Editing a nanobody against heat shock protein 70

The target was a portion of eukaryotic heat shock protein 70, a chaperone that helps other proteins fold. The site spanned helices and neighboring strands, with hydrophobic patches among charged side chains.

Target sequence: MATEKAPAIGIDLGTANSCVGVFRNGEVEIIANDQGNRTTPNYVGFTDTKILIGESAKNQVAMNPNNTIFDVKRLIGRRFTDDNVQSDMKHWPFTVINQGGKPMLQVDYMGEKRTMAPGEISSMVLTKLKESAESHIGQKINNAVITVPAYFNDAQRQATKDAGMTAGLNILGIINDPTAAALRGT

Starting nanobody: EVQLVESGGGVVQPGGSLRLSCAASGFTSIFSAMYWYRQAAGIERELIARISILGNADYVDSVKGRFTISRDNSENTMYLQMNSLRAEDTGLYYCAKSMIDSRTYRYVTIWGQGTLVTVSS

Folding the sequences together gives this model.
């Protein structure tokens, strides 16, 4: 690919955790996050003052259950009336609302009620992973490949790509599990 | 209705400074990267700076060290501090913000109207 100034990254955007690797010298190097962990929880917490992403969000979920979002891979690209969405909603402490047939997340952030698409939550995690990789290699990152489950349909794949673009990444491809193939780059 | 409105443009002498603002309104979400572009007469619009939701900034070489992008998520506003301005910085300055349309779940880019910066004696 024509991104010789910075290497491409591969992201495994999982249900509970995600990881990022950089492709170089024909190999994938898994990047540890700012806490030294090779995986980052897919949690985003909204408070009166800030947005928490990853381990910090997960660590405070018990004290902030209604405004800590997780499991968004189970929502992305789906309709609100999907049986799986309706079933999962019974177990989540956060609010999912129906907006135009699509599931939307509703939280309190900085004293105001905010509504967002599942892809926007994913984009926050993707941003953190991108910036972890940038910190590790000392270069800005532009290009990424994201792995998804083979059963994802076109809507789920497109929503994942849109989340990456919202995070400021050029998404070179949405490819199937397994994680090793995604992390080898394009 | 979603909108981006730039302000702060004007006429300034070489070596001067300006601060541009980009106010976002009507967005249900503030959670995306934001961008400054500029367009000189007869030239395609070019990206000059971007800022992530986490506040990390990136610049093209021609403005690095002179321009500083920042954002205030509580006010849904982005800024561009422009120092040591040169005649070649003259142009229309546009802000841009991506969003996922809540009705279609599709990525779209929203553009402002532009604010004119003229660097001349």
């Amino acid at each position: 690919m024509a991104t010789e100034k910075a290497p491409a990254i591969g992201i495994d955007l999982g249900t509970a955790n995600s990881c990022v690797g950089v492709f170089r010298n024909g190999e994938v190097e898994i990047i540890a996050n700012d806490q030294g962990n090779r995986t980052t929880p897919n949690y985003v917490g909204f408070t009166d003052t800030k947005i928490l992403i990853g381990e910090s969000a997960k660590n405070q979920v018990a004290m902030n259950p209604n405004n800590t979002i997780f499991d968004v891979k189970r929502l992305i690209g789906r309709r609100f009336t999907d049986d799986n969405v309706q079933s999962d909603m019974k177990h989540w402490p956060f609010t999912v609302i129906n907006q135009g047939g699509k599931p939307m997340l509703q939280v309190d952030y900085m004293g105001e009620k905010r509504t967002m698409a599942p892809g926007e939550i994913s984009s926050m995690v993707l941003t953190k992973l991108k910036e972890s990789a940038e910190s590790h290699i000392g270069q800005k990152i532009n290009n990424a490949v994201i792995t998804v489950p083979a059963y994802f349909n076109d809507a789920q794949r497109q929503a994942t790509k849109d989340a990456g673009m919202t995070a400021g990444l050029n998404i070179l491809g949405i490819i199937n599990d397994p994680t090793a193939a995604a992390l080898r780059g394009t | 209705e979603v909108q981006l409105v730039e302000s702060g443009g004007g006429v300034v002498q070489p070596g001067g400074s300006l601060r541009l603002s980009c106010a976002a309104s009507g967005f249900t979400s503030i959670f995306s990267a934001m961008y400054w572009y500029r367009q000189a007469a007869g030239i395609e619009r070019e990206l000059i700076a971007r800022i992530s939701i986490l506040g990390n900034a990136d610049y093209v070489d021609s403005v690095k060290g002179r321009f500083t992008i920042s954002r205030d998520n509580s006010e849904n506003t982005m800024y561009l501090q422009m120092n040591s301005l040169r005649a070649e910085d003259t142009g229309l300055y546009y802000c841009a913000k991506s969003m996922i349309d809540s009705r279609t779940y599709r990525y779209v880019t929203i553009w402002g109207q532009g604010t004119l910066v003229t660097v001349s004696s």

All structures and binding effects described here came from computation, not experiment. Numbering runs sequentially along each chain and follows no antibody scheme. Edited residues belong to the binder, and the partners they touch belong to the target. Each round was compared with the reference, the best design up to that point.

Round 1 put aspartate in place of Leu54, glutamine in place of Arg103 and lysine in place of Tyr107. Leu54 had rested against target Ile53, Thr127, Lys128 and Glu131, and Tyr107 against Asp162, Met165 and Thr166, while Arg103 had no steady partner. Predicted binding was far weaker, and the variant could not be placed reliably. Adding charge at two packing positions was a plausible cause.

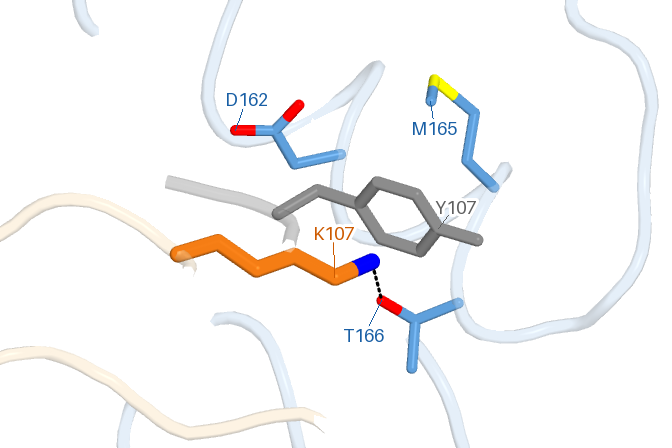
Lysine in place of Tyr107 near target Asp162, Met165 and Thr166, with the old side chain gray, the new one orange and target residues blue. These views use one predicted model apiece and draw its polar contacts as dashes; only those that persist from model to model count as bonds in the text.

Round 2 tried glycine in place of Arg103, which made no lasting contact. The edit was predicted to be tolerated, and the reference stayed. Glycine found no partner either, suggesting that the arginine contributed little.

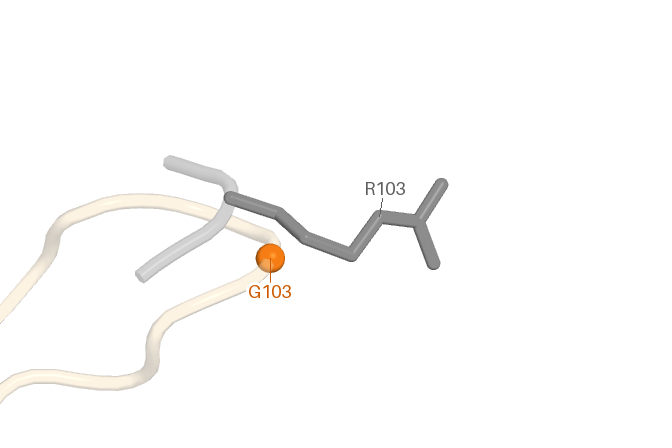
Glycine in place of Arg103, with no target residue nearby.

Round 3 placed valine in place of Ile100, which lay against target Glu120 and Asp162. This was predicted to be severely damaging. Valine only grazed Lys102 and Ala117, and binder Tyr105 lost contact with target Met104. Isoleucine's extra carbon probably helped seat the third binding loop, CDR3.

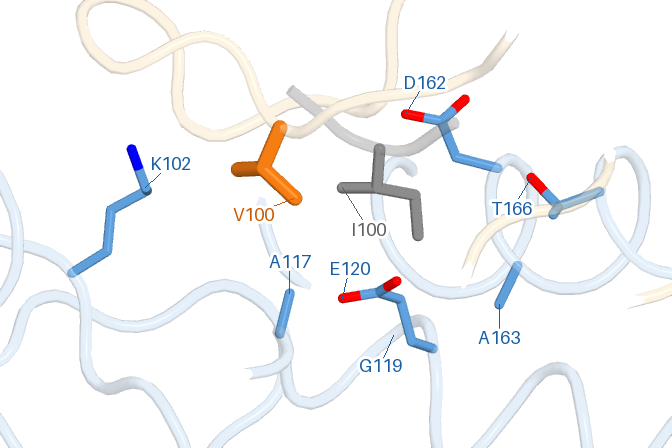
Valine in place of Ile100, with target Lys102, Ala117, Glu120 and Asp162.

Round 4 combined alanine in place of Leu54, leucine in place of Ser98 and asparagine in place of Ile100. Leu54 had packed around target Thr127 and Ile100 against Glu120 and Asp162, whereas Ser98 merely brushed Met165 and Thr166. Predicted binding was much weaker. No dependable pose emerged, perhaps because two hydrophobic contacts were removed together.

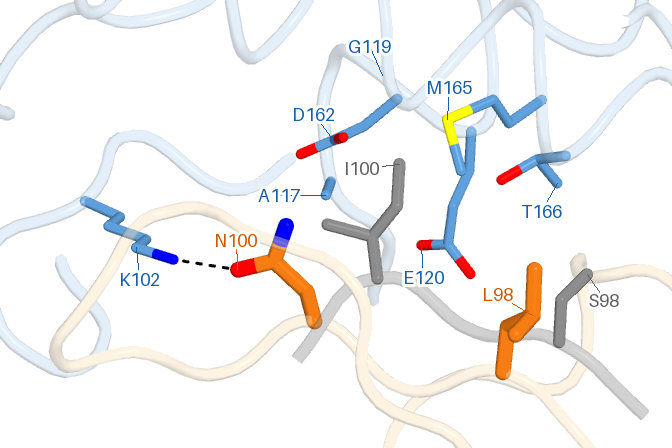
Asparagine in place of Ile100 and leucine in place of Ser98, near target Glu120, Asp162, Met165 and Thr166.

Round 5 tested threonine in place of Ile100, the neighbor of target Glu120 and Asp162. The edit was predicted to be highly damaging. Threonine held no steady contact. Binder Tyr105 again lost target Met104, although it gained a hydrogen bond to the Gly100 backbone, and binder Phe31 reached target Arg114. Valine and threonine both branch like isoleucine, so branching alone seemed insufficient without its hydrophobic reach.

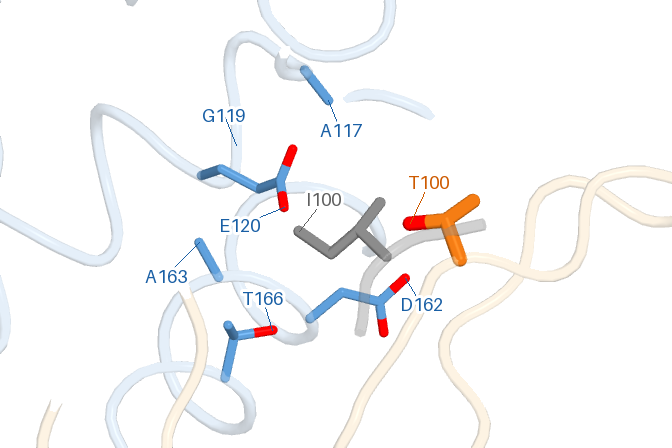
Threonine in place of Ile100, with target Ala117, Glu120 and Asp162.

Round 6 introduced aspartate in place of Phe31 and tyrosine in place of both Ala33 and Ser52. Phe31 had nestled among target Phe46, Ile51, Tyr109, Met116 and Met124. Ala33 had skimmed Thr166, and Ser52 had hydrogen-bonded to Glu131. Predicted binding was far weaker, with no trustworthy pose. Burying a charge in a greasy pocket was probably costly, though the tyrosines might also have crowded the interface.

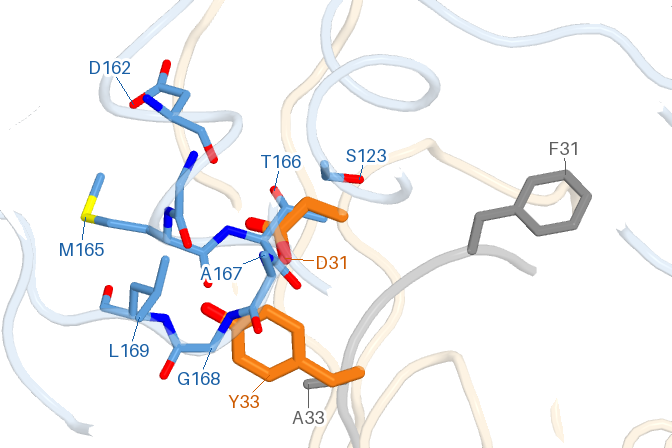
Aspartate in place of Phe31 and tyrosine in place of Ala33, overlaid on the reference pose, with target Ser123, Asp162, Met165 and Thr166.

Round 7 put isoleucine in place of Thr109, a CDR3 residue without a steady partner. Predicted binding was stronger, and this variant became the reference. Isoleucine made no lasting contact either, so the contacts did not explain the gain.

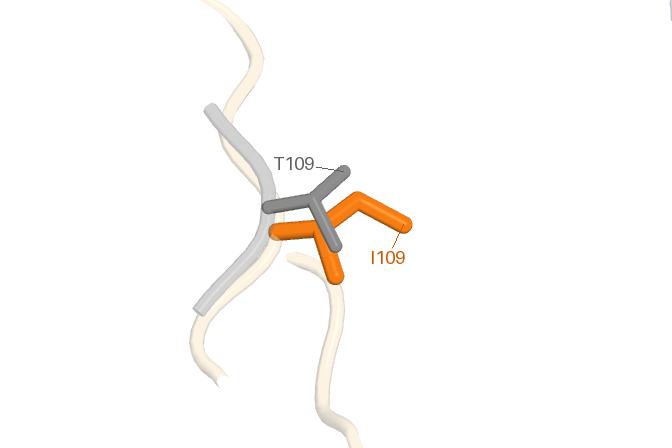
Isoleucine in place of Thr109, with no target residue nearby.

Round 8 revisited glycine in place of Arg103, still without a partner. Predicted binding was essentially unchanged, and the edit was not kept. Glycine again made no steady contact, consistent with a dispensable side chain.

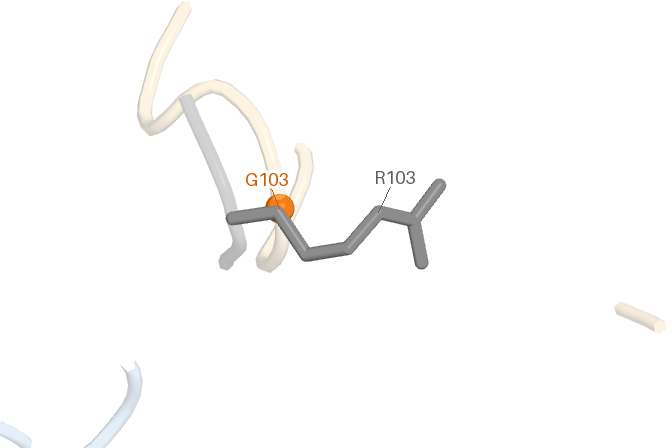
Glycine in place of Arg103, with no target residue close enough to draw.

Round 9 brought valine in place of Phe31, histidine in place of Leu54 and proline in place of Tyr105. Phe31 had filled the hydrophobic pocket, and Leu54 had met target Thr127 and Glu131. Tyr105 had leaned on Lys102 and Met104 and hydrogen-bonded to the Pro103 backbone. The combination was predicted to be severely damaging, and its pose was uncertain. Valine may have underfilled the pocket, or proline may have distorted CDR3.

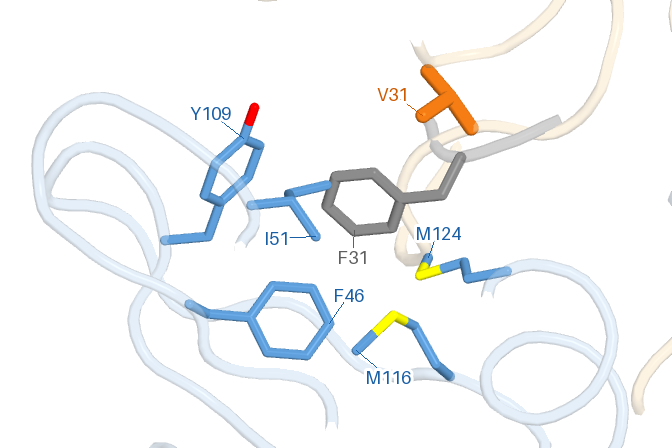
Valine in place of Phe31 among target Phe46, Ile51, Tyr109, Met116 and Met124.

Round 10 used glycine in place of both Met99 and Arg103, with isoleucine in place of Tyr105. Met99 had grazed target Thr166, Arg103 had no partner, and Tyr105 had engaged Lys102, Pro103 and Met104. The set was predicted to be advantageous and became the reference. Ile105 lacked the hydrogen bond but packed against Lys102, Met104 and Ala117, while the glycines added no contacts. Binder Ile53 and Leu54 gained target Thr127 and Lys128, respectively. A more flexible loop may have settled better, but no single edit could be credited.

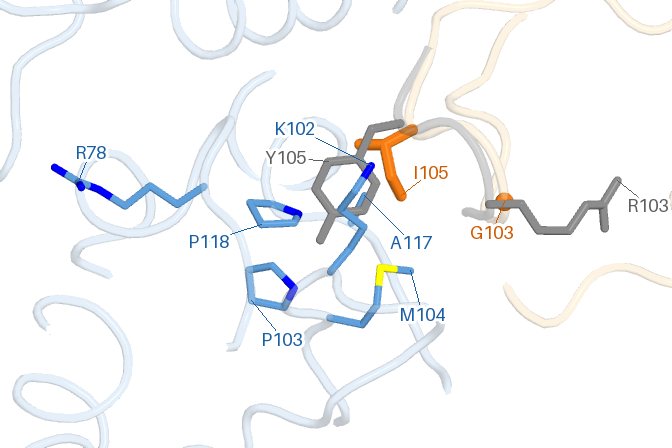
Isoleucine in place of Tyr105 and glycine in place of Arg103, with target Lys102, Pro103, Met104 and Ala117.

Round 11 put asparagine in place of Ser52 and tyrosine in place of both Ser102 and Ile105. Ser52 had bonded to target Glu131, Ser102 had brushed Gln99, and Ile105 had covered Lys102, Met104 and Ala117. Predicted binding was stronger, and all three edits entered the reference. In a shifted pose, Tyr102 packed against target Met104 and Glu120 and hydrogen-bonded to Glu120 and the Thr115 backbone. Tyr105 bonded to Gln99 while retaining Lys102 and Met104, and Asn52 kept the Glu131 bond. Tyrosine's pairing of a broad ring with a hydroxyl plausibly suited this partly polar surface, although the edits were not separated.

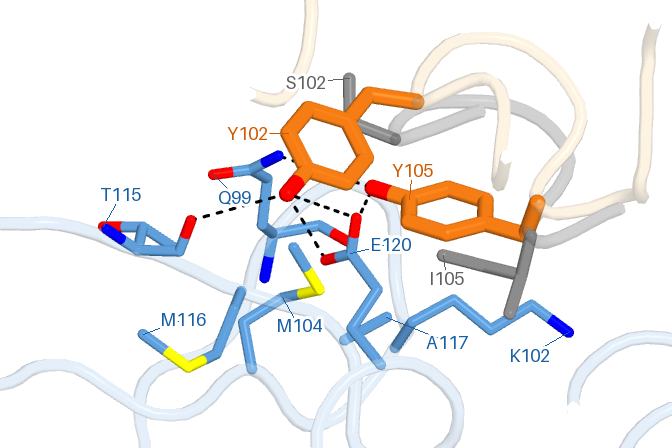
Tyrosine in place of Ile105 and Ser102, with target Gln99, Lys102, Met104, Thr115 and Glu120.

Round 12 tried tyrosine in place of Ser29, lysine in place of Asn52 and glutamate in place of Tyr105. The old residues had hydrogen-bonded to target Glu120, Glu131 and Gln99, respectively. Predicted binding was much weaker, and no reliable placement was found. Although the new charges looked complementary to target Glu131 and Lys102, they apparently could not make up for disturbed packing and hydrogen bonds.

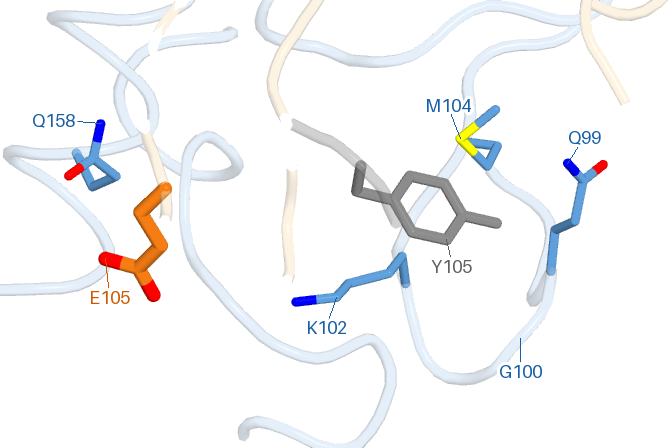
Glutamate in place of Tyr105, overlaid on the reference pose, near target Gln99, Lys102 and Met104.

Round 13 combined phenylalanine in place of Asp58, tyrosine in place of Ile100 and serine in place of Tyr102. Asp58 had formed a salt bridge with target Lys140, and Ile100 and Tyr102 had both pressed against Glu120. Together the edits were predicted to be highly damaging. The pose moved, leaving Phe58 grazing target Asn142, Tyr100 grazing Gln99 and Ser102 without a partner. Binder Asn52 also lost its bond to Glu131. Too much bulk at position 100 and too little at 102 may have unseated CDR3.

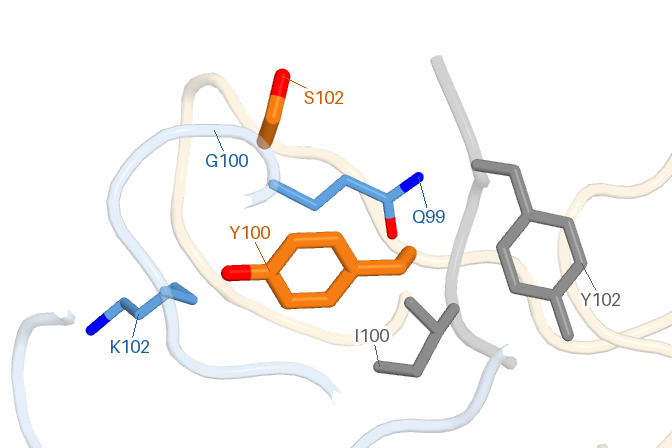
Serine in place of Tyr102 and tyrosine in place of Ile100, with the old binder overlaid on the new pose near target Gln99, Gly100 and Lys102.

Round 14 introduced leucine in place of Phe31, asparagine in place of Asp58 and phenylalanine in place of Tyr102. The originals had supplied the pocket packing, the salt bridge to target Lys140 and the bonds to Thr115 and Glu120. Predicted binding was weaker. Leu31 kept target Ile51, Tyr109 and Met124 but lost Phe46, Met116 and Glu120. Asn58 touched Lys140 without a salt bridge, and Phe102 packed without hydrogen bonds. Each conservative edit gave up something, and any could have contributed.

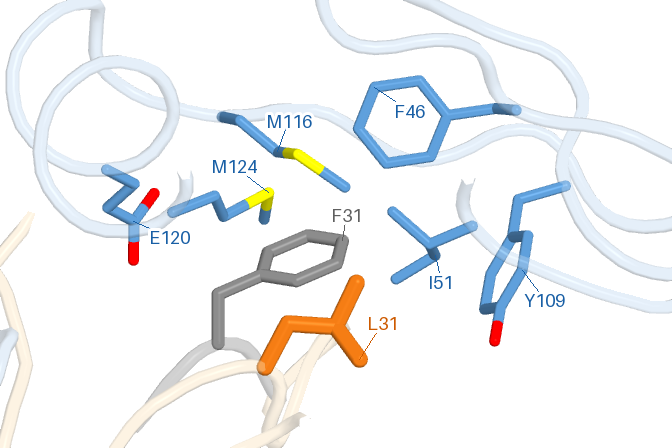
Leucine in place of Phe31 among target Phe46, Ile51, Tyr109, Met116, Glu120 and Met124.

Round 15 put tyrosine in place of both Ser29 and Asn52, with serine in place of Ile100. Ser29 and Asn52 had bonded to target Glu120 and Glu131, and Ile100 had lain against Glu120 and Asp162. Predicted binding was far weaker, with no convincing pose. Losing isoleucine might have sufficed, judging from the single edits there, and the rings may have added crowding.

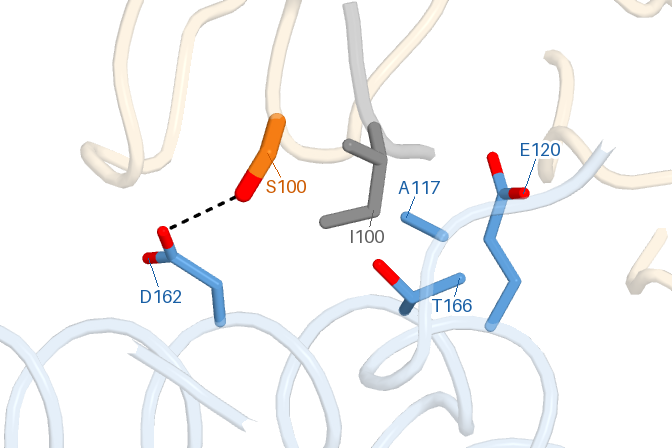
Serine in place of Ile100, with target Ala117, Glu120, Asp162 and Thr166.

Round 16 tested serine in place of Asn52, arginine in place of Asn56 and leucine in place of Gly99. Both asparagines had bonded to target Glu131, and Gly99 had skimmed Thr166. The set was predicted to be tolerated, leaving the reference unchanged. Ser52 kept the Glu131 bond, and Leu99 still only brushed Thr166. Arg56 formed a salt bridge with target Glu134 and bonded to Ser135 and the Glu131 backbone. Losses elsewhere, including the salt bridge from binder Asp58 to target Lys140, may have offset these gains.

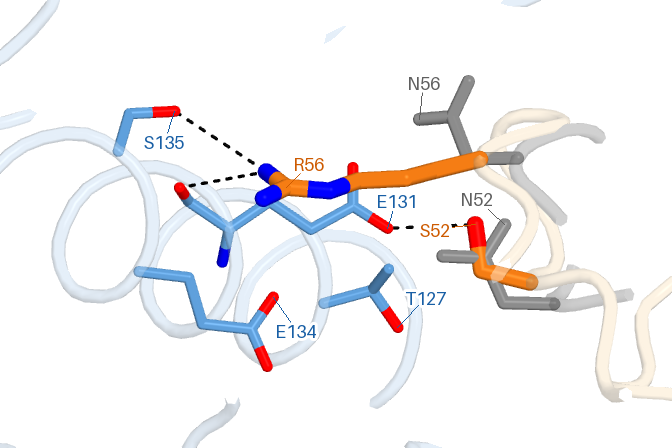
Arginine in place of Asn56 and serine in place of Asn52, with target Thr127, Glu131, Glu134 and Ser135.

The best design came from round 11, with far stronger predicted binding than the start. Its new residues were Asn52, Gly99, Tyr102, Gly103 and Ile109.

Final nanobody: EVQLVESGGGVVQPGGSLRLSCAASGFTSIFSAMYWYRQAAGIERELIARINILGNADYVDSVKGRFTISRDNSENTMYLQMNSLRAEDTGLYYCAKSGIDYGTYRYVIIWGQGTLVTVSS

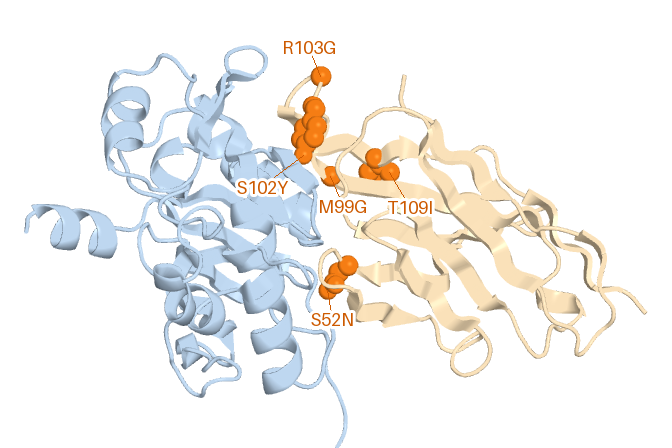
The final complex, with the target pale blue, the binder pale orange and side chains that differ from the start as orange spheres.

The predictions favored a binder with phenylalanine at 31, filling the target's pocket around Phe46 and Met124, and isoleucine at 100 against Glu120 and Asp162. The isoleucine had the clearest support, since valine or threonine alone greatly weakened predicted binding. Grouped edits suggested tyrosine at 102 for packing and hydrogen bonding, tyrosine or isoleucine at 105 against target Met104, and serine or asparagine at 52 facing Glu131. The favored design also kept the packing of binder Leu54 and Tyr107, and salt bridges from Asp58 and Arg106 to target Lys140 and Asp162. Isoleucine at 109 helped without an evident contact. The predictions disfavored combinations that shrank or charged the packing residues, or put bulky side chains at the small polar positions 29 and 52.